Side-chain swaps in an antibody Fv against an Enterocloster HPr domain-containing protein

The target is an HPr domain-containing protein from Enterocloster: MIKSAFSASDNQTLYRNQMKLLIQTGCKYSCRVTVDLAGRRFNAKSMMHIGDIKAGDRFELLFDGEDEIRALEEYSRVLETD

The starting heavy and light chains, each numbered sequentially, are: VH: QVQLQESGPGLVKPSETLSLTCTVSGFSKSNPRWHWVRQAPGKGLEWLGVIKKTGKTEYNTPFTSRLTISVDTSKNQFSLKLSSVTAADTAVYYCARQQHLVFDHWGQGTLVTVSS VL: EIVLTQSPDFQSVTPKEKVTITCRASQSVTSRFHWYQQKPDQSPKLLIKHAYALVSGIPSRFSGSGSGTDFTLTINSLEAEDAATYYCQQDDEYPFTFGQGTKLEIK

Predicted starting complex, target first:
Amino acid sequence: MIKSAFSASDNQTLYRNQMKLLIQTGCKYSCRVTVDLAGRRFNAKSMMHIGDIKAGDRFELLFDGEDEIRALEEYSRVLETD
Amino acid sequence: QVQLQESGPGLVKPSETLSLTCTVSGFSKSNPRWHWVRQAPGKGLEWLGVIKKTGKTEYNTPFTSRLTISVDTSKNQFSLKLSSVTAADTAVYYCARQQHLVFDHWGQGTLVTVSS
Amino acid sequence: EIVLTQSPDFQSVTPKEKVTITCRASQSVTSRFHWYQQKPDQSPKLLIKHAYALVSGIPSRFSGSGSGTDFTLTINSLEAEDAATYYCQQDDEYPFTFGQGTKLEIK
């Protein structure tokens, strides 16, 4: 298992795109992808709690599985903020 | 290939302003962040600060009052100004690109000596 | 501010031996943690990103491990060209910080 810190953009258009990519990117990988938002954890591959991440928030992604490094690298690419 | 090149005076007098420019060449599709890092002779690496696409900056704590980082997108350049320099500011100054959350490209570095 | 403390500061090493360099963070960090190699009169070169991921073009004798406060760079069979100074770096939070460096020399 590895984890990395990410930031949600404080620009509303970029933020909404990031939240879409958060789910879409996770669905490409078999590893478990978990959002950790201030100690609360939920599935990154589900829309259920994505709205809990607000623009400007710091959050963490936890990756657990054989493709965890490849997943981290893709998320680092697609969630790049200003 | 992206390439970064530092330029500016190699000698600066104490109390004056150190001014450097990083020229970026090569094609890039993404929107990276631009950093300055320095290294005093025989010492380790010290992060100075970053400028983002939006013009927002973050500076290392000791430099918040003396450091200005700016970008000129029309010239593909970003710059560093460090005011009120002393001998302690003598270092090799590097510009670096942060892309996909890593420093993937560094300039060759330029030595700036602060001396009377 | 996150302080990174490397160990050892300096090591003289025989070729083909295994080398381990450690980096301790003053507080827990995520895998926003990277290793660089710097040869004399050169800029730093990224070796390991995200604590574990080997950068394309870097020899497989290099590896990274660790989490939380304790991270390790390993060179499994040292070669002469590996004589350099090695730095850990975190970008988990501002300000970004580097370790003080570990210089490797060849005996």

Every structure and outcome here is a computed prediction, with no experiment to confirm it.

Is heavy p.His100Pro favourable or unfavourable for binding?

Result: Favourable, by prediction. In CDR-H3, histidine rests against target Arg77 and makes a backbone hydrogen bond to target Glu80. Proline sits against target Glu73 instead, and heavy Lys52 gains a salt bridge to target Asp82. The rigid ring may shape the loop to suit the target helix. This variant becomes the parent sequence.

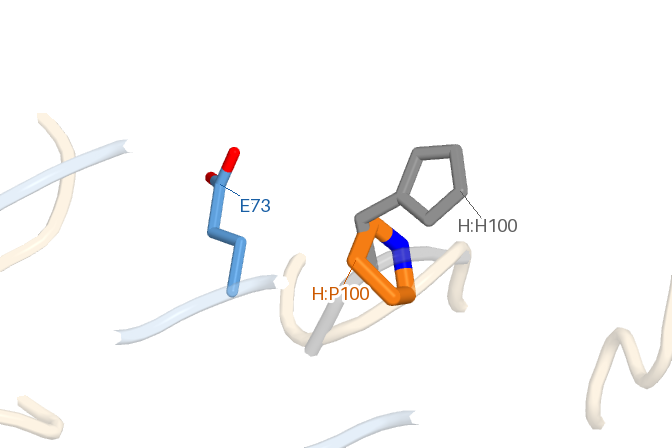
Heavy p.His100Pro beside target Glu73, with the old binder laid onto the new pose, the old side chain gray, the new one orange and the target blue. These views use one predicted model apiece and draw its polar contacts as dashes; the discussion ignores those that don't recur across predictions.

Is heavy p.Gln99Asp affinity-enhancing, affinity-reducing or affinity-neutral?

Result: Affinity-neutral, as modelled. This CDR-H3 glutamine has no lasting contact, whereas aspartate forms a salt bridge with target Arg77. The cost of stripping water from both charges may offset their attraction. The parent sequence stays.

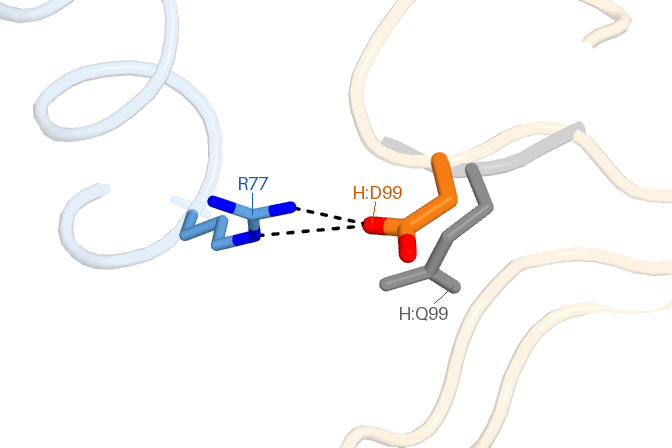
Heavy p.Gln99Asp with target Arg77.

How would binding shift if the binder took on light p.Arg32Glu?

Result: It is predicted to weaken. The CDR-L1 arginine both hydrogen-bonds to target Ser4 and lies against it. Glutamate keeps a hydrogen bond but loses the packing, so its shorter reach or reversed charge may suit this strand less well. Arginine stays.

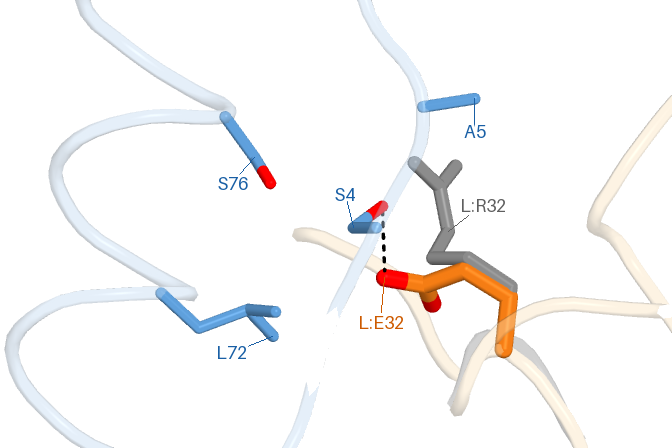
Light p.Arg32Glu with target Ser4, Ala5, Leu72 and Ser76.

What happens to binding if we go with heavy p.Arg33Ile and light p.Thr30Asn?

Result: Predicted binding is roughly unchanged. Isoleucine gives up the CDR-H1 salt bridge to target Glu80. In CDR-L1, asparagine still touches target Lys3 but trades packing against target Ser4 and Ala5 for a hydrogen bond to target Glu60. Heavy Lys56 also pairs with target Asp82, so gains may balance losses. Neither swap is kept.

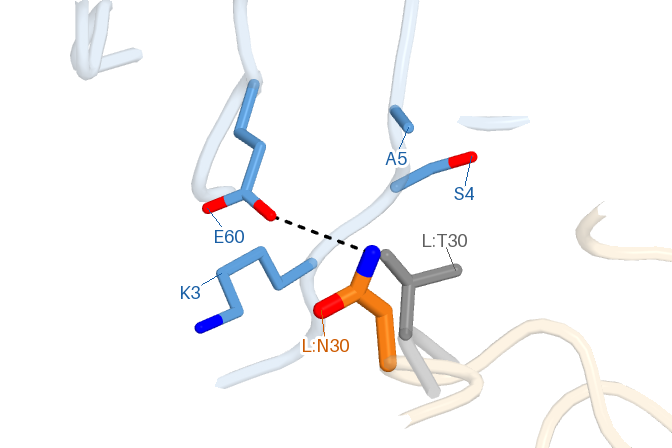
Light p.Thr30Asn with target Lys3, Ser4, Ala5 and Glu60.

Would I be glad or sorry to order heavy p.Lys52His with light p.Arg32Asn and p.Tyr52Asp?

Result: Probably sorry; predicted binding gets much worse. In the parent sequence, heavy Lys52 pairs with target Asp82, light Arg32 holds target Ser4, and light Tyr52 meets target Ile2, Glu68 and Ile69. The variant cannot be placed reliably on the target, so its contacts are unknown and no single swap takes the blame. All are dropped.

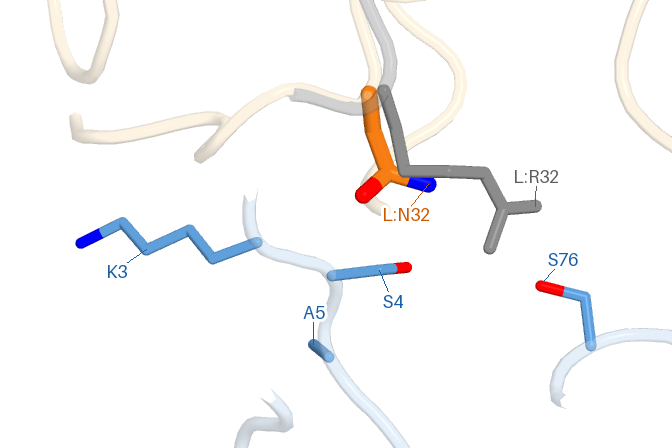
Light p.Arg32Asn laid onto the parent's pose, near target Lys3, Ser4, Ala5 and Ser76.

How is binding affected by heavy p.Gln99Asp together with light p.Ser31Asp?

Result: Positively, in the prediction. Heavy Asp99 again pairs with target Arg77. In CDR-L1, Asp31 preserves serine's hydrogen bonds to the backbone of target Lys3 and adds packing against that residue, whose positive charge may welcome an acid. Since the heavy swap alone looks neutral, the light swap appears to matter, by itself or in combination. Both join the parent sequence.

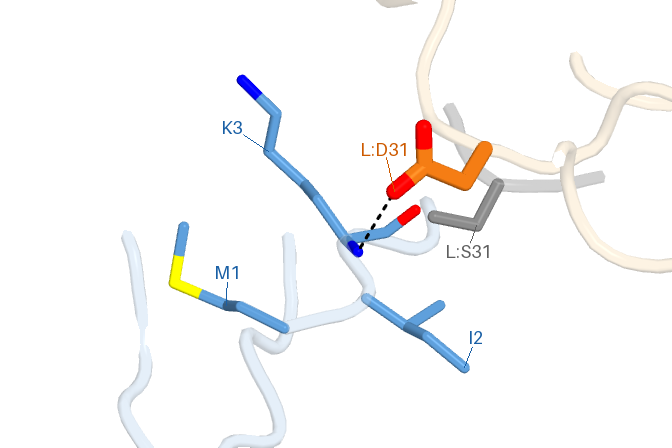
Light p.Ser31Asp with target Met1, Ile2 and Lys3.

Is light p.Asp92Ser favourable or unfavourable for binding?

Result: Strongly unfavourable, as computed. The CDR-L3 aspartate holds target Arg58 through a salt bridge and a backbone hydrogen bond, while serine makes no stable contact. Heavy Pro100 also loses touch with target Ser76 and Arg77, suggesting that the charge pair steadies the wider interface. Aspartate stays.

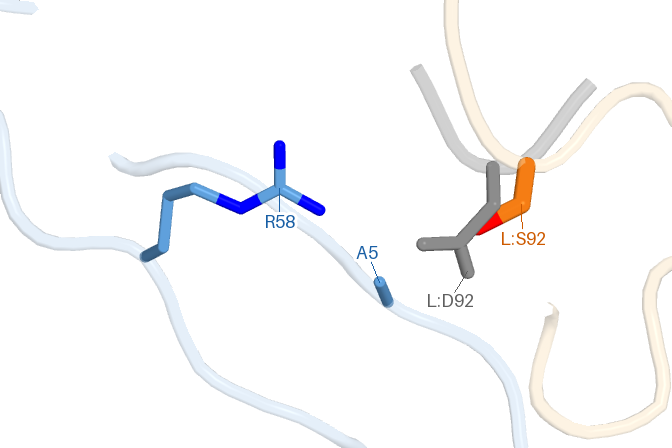
Light p.Asp92Ser with target Ala5 and Arg58.

Taken together, do heavy p.Lys29Val, p.Pro32Tyr and p.Val102Thr enhance affinity, reduce it or leave it alone?

Result: They enhance predicted affinity. The first two lie in CDR-H1 and the third in CDR-H3, and none makes a lasting target contact before or after. Elsewhere, light His50 gains packing against target Glu73, and light Tyr52 against target Ile69. An indirect effect on loop shape is possible, but the contacts do not show which swap matters. All three enter the parent sequence.

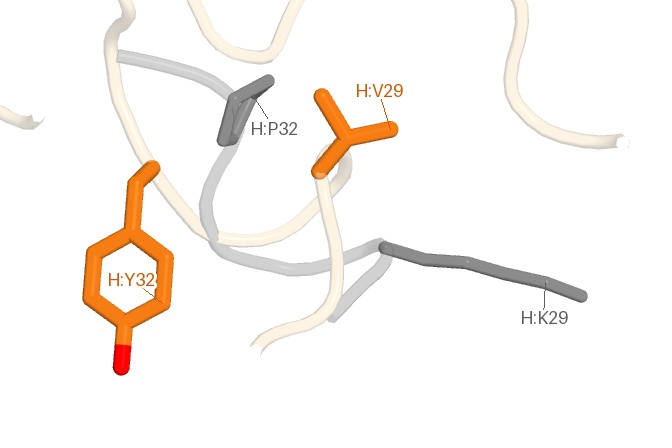
Heavy p.Lys29Val and p.Pro32Tyr, with the old binder laid onto the new pose and no target residue close enough to draw.

How would binding shift with light p.Asp31Thr, p.Tyr52Ile and p.Asp92Ser?

Result: It is expected to weaken. Threonine keeps the hydrogen bonds to target Lys3 but no longer packs against it. In CDR-L2, isoleucine touches target Ile2 while losing tyrosine's contact with target Ile69 and hydrogen bond to target Glu68. Serine again lets go of target Arg58, a likely contributor given its effect alone. The parent sequence stays.

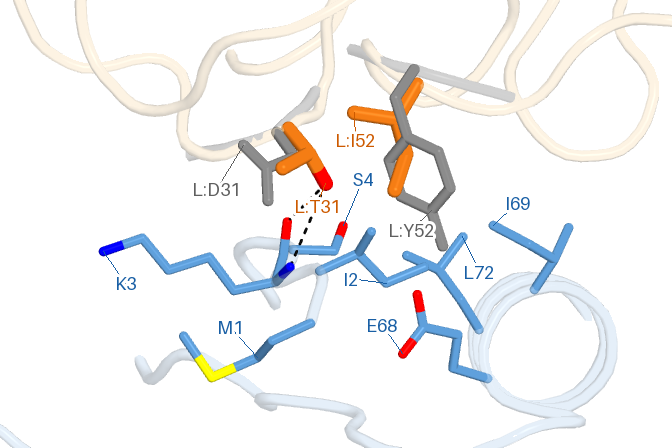
Light p.Asp31Thr and p.Tyr52Ile with target residues including Ile2, Lys3, Glu68 and Ile69.

What happens to binding with heavy p.Arg33Gln and p.Leu101Tyr plus light p.Thr30Glu?

Result: Modelled binding gets much weaker. The parent's heavy Arg33 pairs with target Glu80, heavy Leu101 touches target Ser76, and light Thr30 lies against target Lys3, Ser4, Ala5 and Glu60. No dependable arrangement emerges for the variant. Tyrosine might crowd the helix, or glutamate might repel target Glu60, but these effects cannot be separated. None is kept.

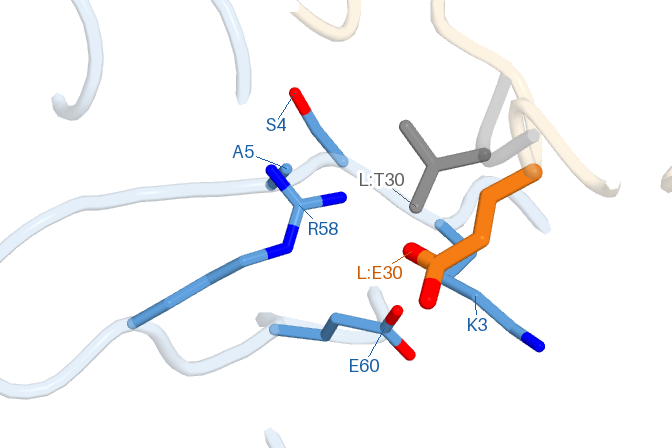
Light p.Thr30Glu laid onto the parent's pose, near target Lys3, Ser4, Ala5, Arg58 and Glu60.

Would I be glad or sorry to order light p.Arg32Leu?

Result: Probably sorry; predicted binding falls sharply. Leucine preserves packing against target Ser4 and Ala5 but lacks arginine's hydrogen bond to the latter's backbone. Heavy Lys52 and Lys53 also lose their bonds to target Asp82. Together with the glutamate variant, this suggests that the position needs both packing and hydrogen bonding. Arginine stays.

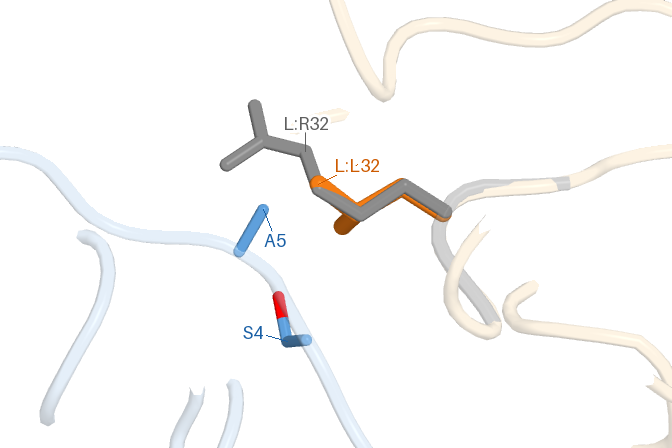
Light p.Arg32Leu with target Ser4 and Ala5.

How is binding affected by heavy p.Pro100Tyr with light p.Lys49His and p.Asp92Trp?

Result: Very negatively, by prediction. These swaps replace the proline nestled against target Glu73, Ser76 and Arg77, a framework lysine paired with target Glu73, and the aspartate paired with target Arg58. Added bulk and lost charges could both hurt, but the modelled complex is too uncertain to say. All are dropped.

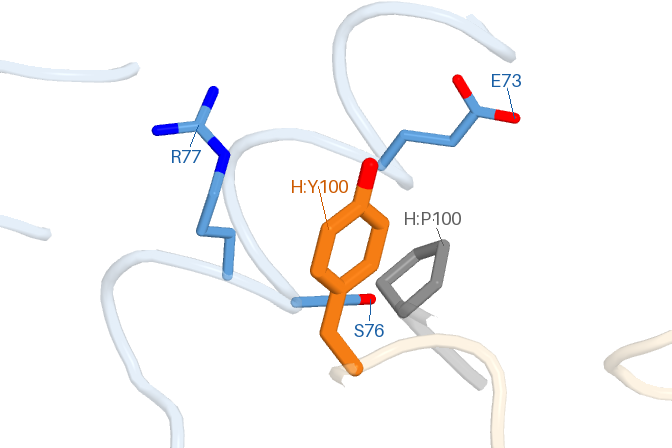
Heavy p.Pro100Tyr with target Glu73, Ser76 and Arg77.

Is heavy p.Pro100Tyr with light p.His50Ile and p.Tyr52Lys favourable or unfavourable?

Result: Strongly unfavourable, as modelled. Heavy Tyr100 and light Ile50 both lose contact with target Glu73, including the hydrogen bond from the CDR-L2 histidine, and heavy Asp99 parts from target Arg77. Light Lys52 forms a salt bridge to target Glu68 and a hydrogen bond to the backbone of target Met1, but gives up tyrosine's packing against target Ile2 and Ile69. The new bonds apparently cannot make up the losses. The parent sequence stays.

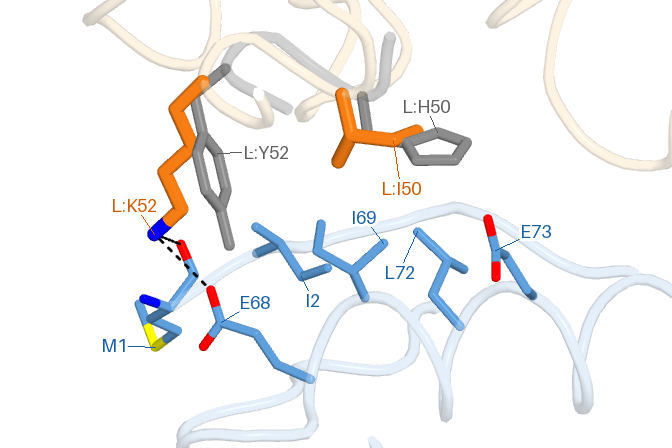
Light p.His50Ile and p.Tyr52Lys with target Met1, Ile2, Glu68, Ile69, Leu72 and Glu73.

Is the pairing of light p.Asp31Lys and p.Tyr52Lys affinity-enhancing, affinity-reducing or affinity-neutral?

Result: Strongly affinity-reducing, in the prediction. Light Lys31 leaves target Lys3 for a backbone hydrogen bond with target Met1 and a salt bridge with target Glu68, while light Lys52 only grazes target Ile69. The binder shifts position, and heavy Arg33 loses target Glu80. A new salt bridge seems poor compensation for disturbing the strand pairing. Neither swap is kept.

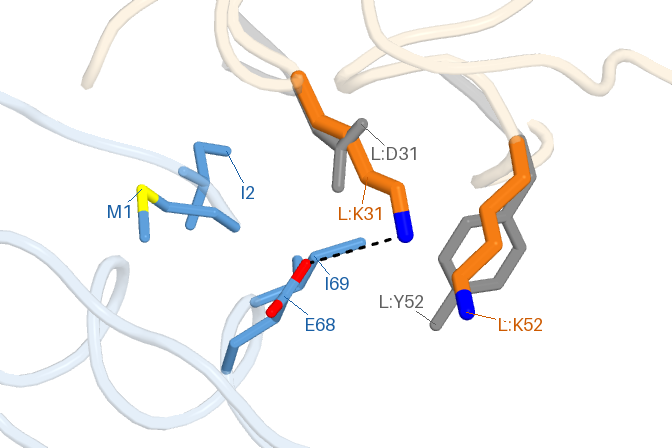
Light p.Asp31Lys and p.Tyr52Lys near target Met1, Ile2, Glu68 and Ile69, with the old binder laid onto the new pose.

How would binding shift if the binder took on heavy p.Leu101Asp?

Result: It is predicted to weaken greatly. The CDR-H3 leucine leans on target Ser76, and with aspartate there is no trustworthy placement of the binder. A plausible reason is the cost of burying a charge where a nonpolar side chain sat, close to the acidic target Glu73. Leucine stays.

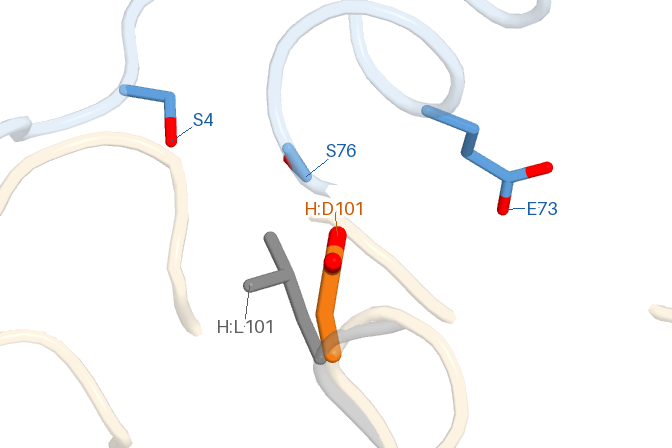
Heavy p.Leu101Asp laid onto the parent's pose, near target Ser4, Glu73 and Ser76.

What happens to binding if we go with heavy p.Pro100Asp?

Result: Computed binding gets much weaker. Proline fits against target Glu73, Ser76 and Arg77, whereas the aspartate variant settles into no reliable complex. The swap may loosen the loop, and it adds an acid next to both heavy Asp99 and target Glu73. Proline stays.

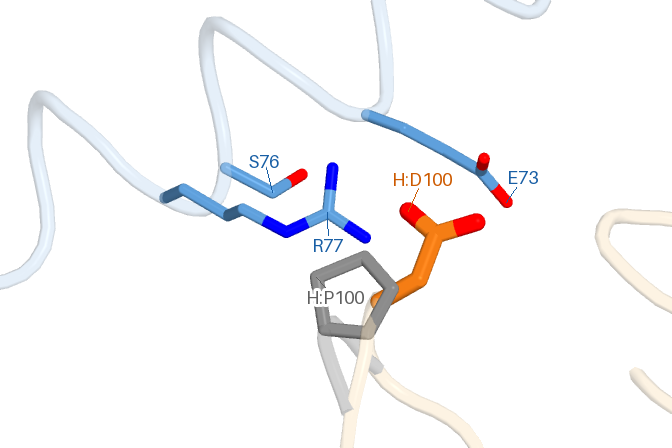
Heavy p.Pro100Asp laid onto the parent's pose, near target Glu73, Ser76 and Arg77.

Would I be glad or sorry to order heavy p.Lys53Arg with light p.Tyr52Asp?

Result: Probably sorry; predicted binding gets worse. In CDR-H2, arginine trades a backbone hydrogen bond with target Asp82 for bonds to the backbones of target Arg77 and Glu80, and touches target Thr81. Light Asp52 loses all of tyrosine's contacts. A short acid seems ill suited to the target's nonpolar Ile2 and Ile69 and acidic Glu68, though neither swap is tested alone. Both are dropped.

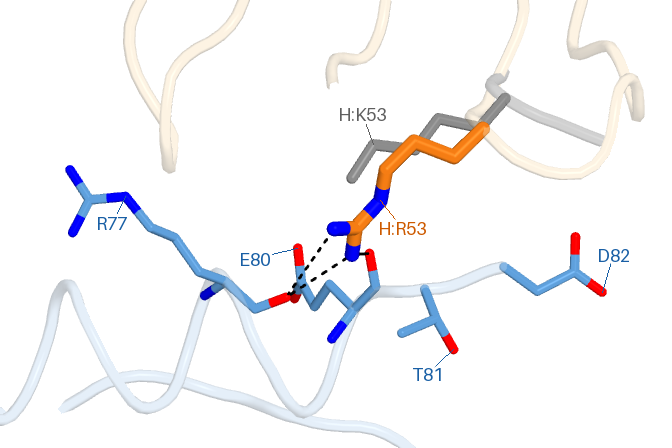
Heavy p.Lys53Arg with target Arg77, Glu80, Thr81 and Asp82.

How is binding affected by heavy p.Pro100Thr?

Result: Very negatively, as modelled. Threonine still touches target Ser76 and Arg77 but loses target Glu73, and the salt bridge from heavy Asp99 to target Arg77 disappears. Since even a small, uncharged replacement fares badly, proline's ring and constrained backbone probably matter beyond size or charge. Proline stays.

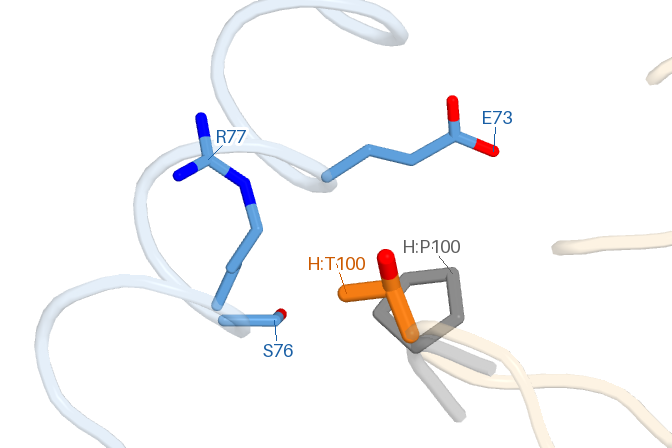
Heavy p.Pro100Thr with target Glu73, Ser76 and Arg77.

The best design overall carries heavy p.Lys29Val, p.Pro32Tyr, p.Gln99Asp, p.His100Pro and p.Val102Thr with light p.Ser31Asp. Its predicted binding is far better than that of the starting design, and its interface is modelled with confidence.

Its sequences are: VH: QVQLQESGPGLVKPSETLSLTCTVSGFSVSNYRWHWVRQAPGKGLEWLGVIKKTGKTEYNTPFTSRLTISVDTSKNQFSLKLSSVTAADTAVYYCARQDPLTFDHWGQGTLVTVSS VL: EIVLTQSPDFQSVTPKEKVTITCRASQSVTDRFHWYQQKPDQSPKLLIKHAYALVSGIPSRFSGSGSGTDFTLTINSLEAEDAATYYCQQDDEYPFTFGQGTKLEIK

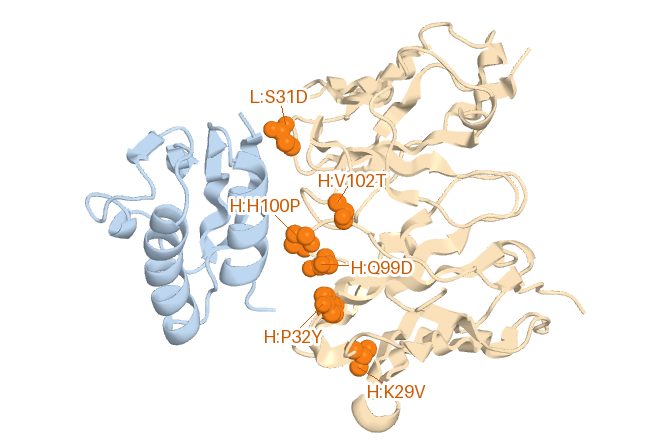
The whole final complex, with the target pale blue, the binder pale orange and side chains that differ from the start as orange spheres.

So what does this target want? Along its strands, the predictions favour polar side chains that also pack: light Asp31 at target Lys3, with their backbones paired, and light Arg32 across target Ser4 and Ala5. They strongly favour keeping the acid of light Asp92 opposite target Arg58.

Along the target helix, they favour rigid heavy Pro100 and nonpolar heavy Leu101. Light Tyr52 offers a ring to target Ile2 and Ile69 and a hydrogen bond to target Glu68, while light Lys49 and His50 engage target Glu73, though these three are only changed alongside other swaps. Heavy Arg33, Lys52 and Lys56 meet the target's acidic tail at Glu80 and Asp82, with the arginine replaceable in one combination. Heavy Val29, Tyr32 and Thr102 are favoured as a set despite making no lasting contact.

The predictions argue against acids at heavy positions 100 and 101, against replacing heavy Pro100 or light Arg32, and against putting lysines at light positions 31 and 52 together. An extra salt bridge is not enough by itself: the one from heavy Asp99 looks neutral alone, and those from new lysines come in variants that give up existing contacts and rank much lower.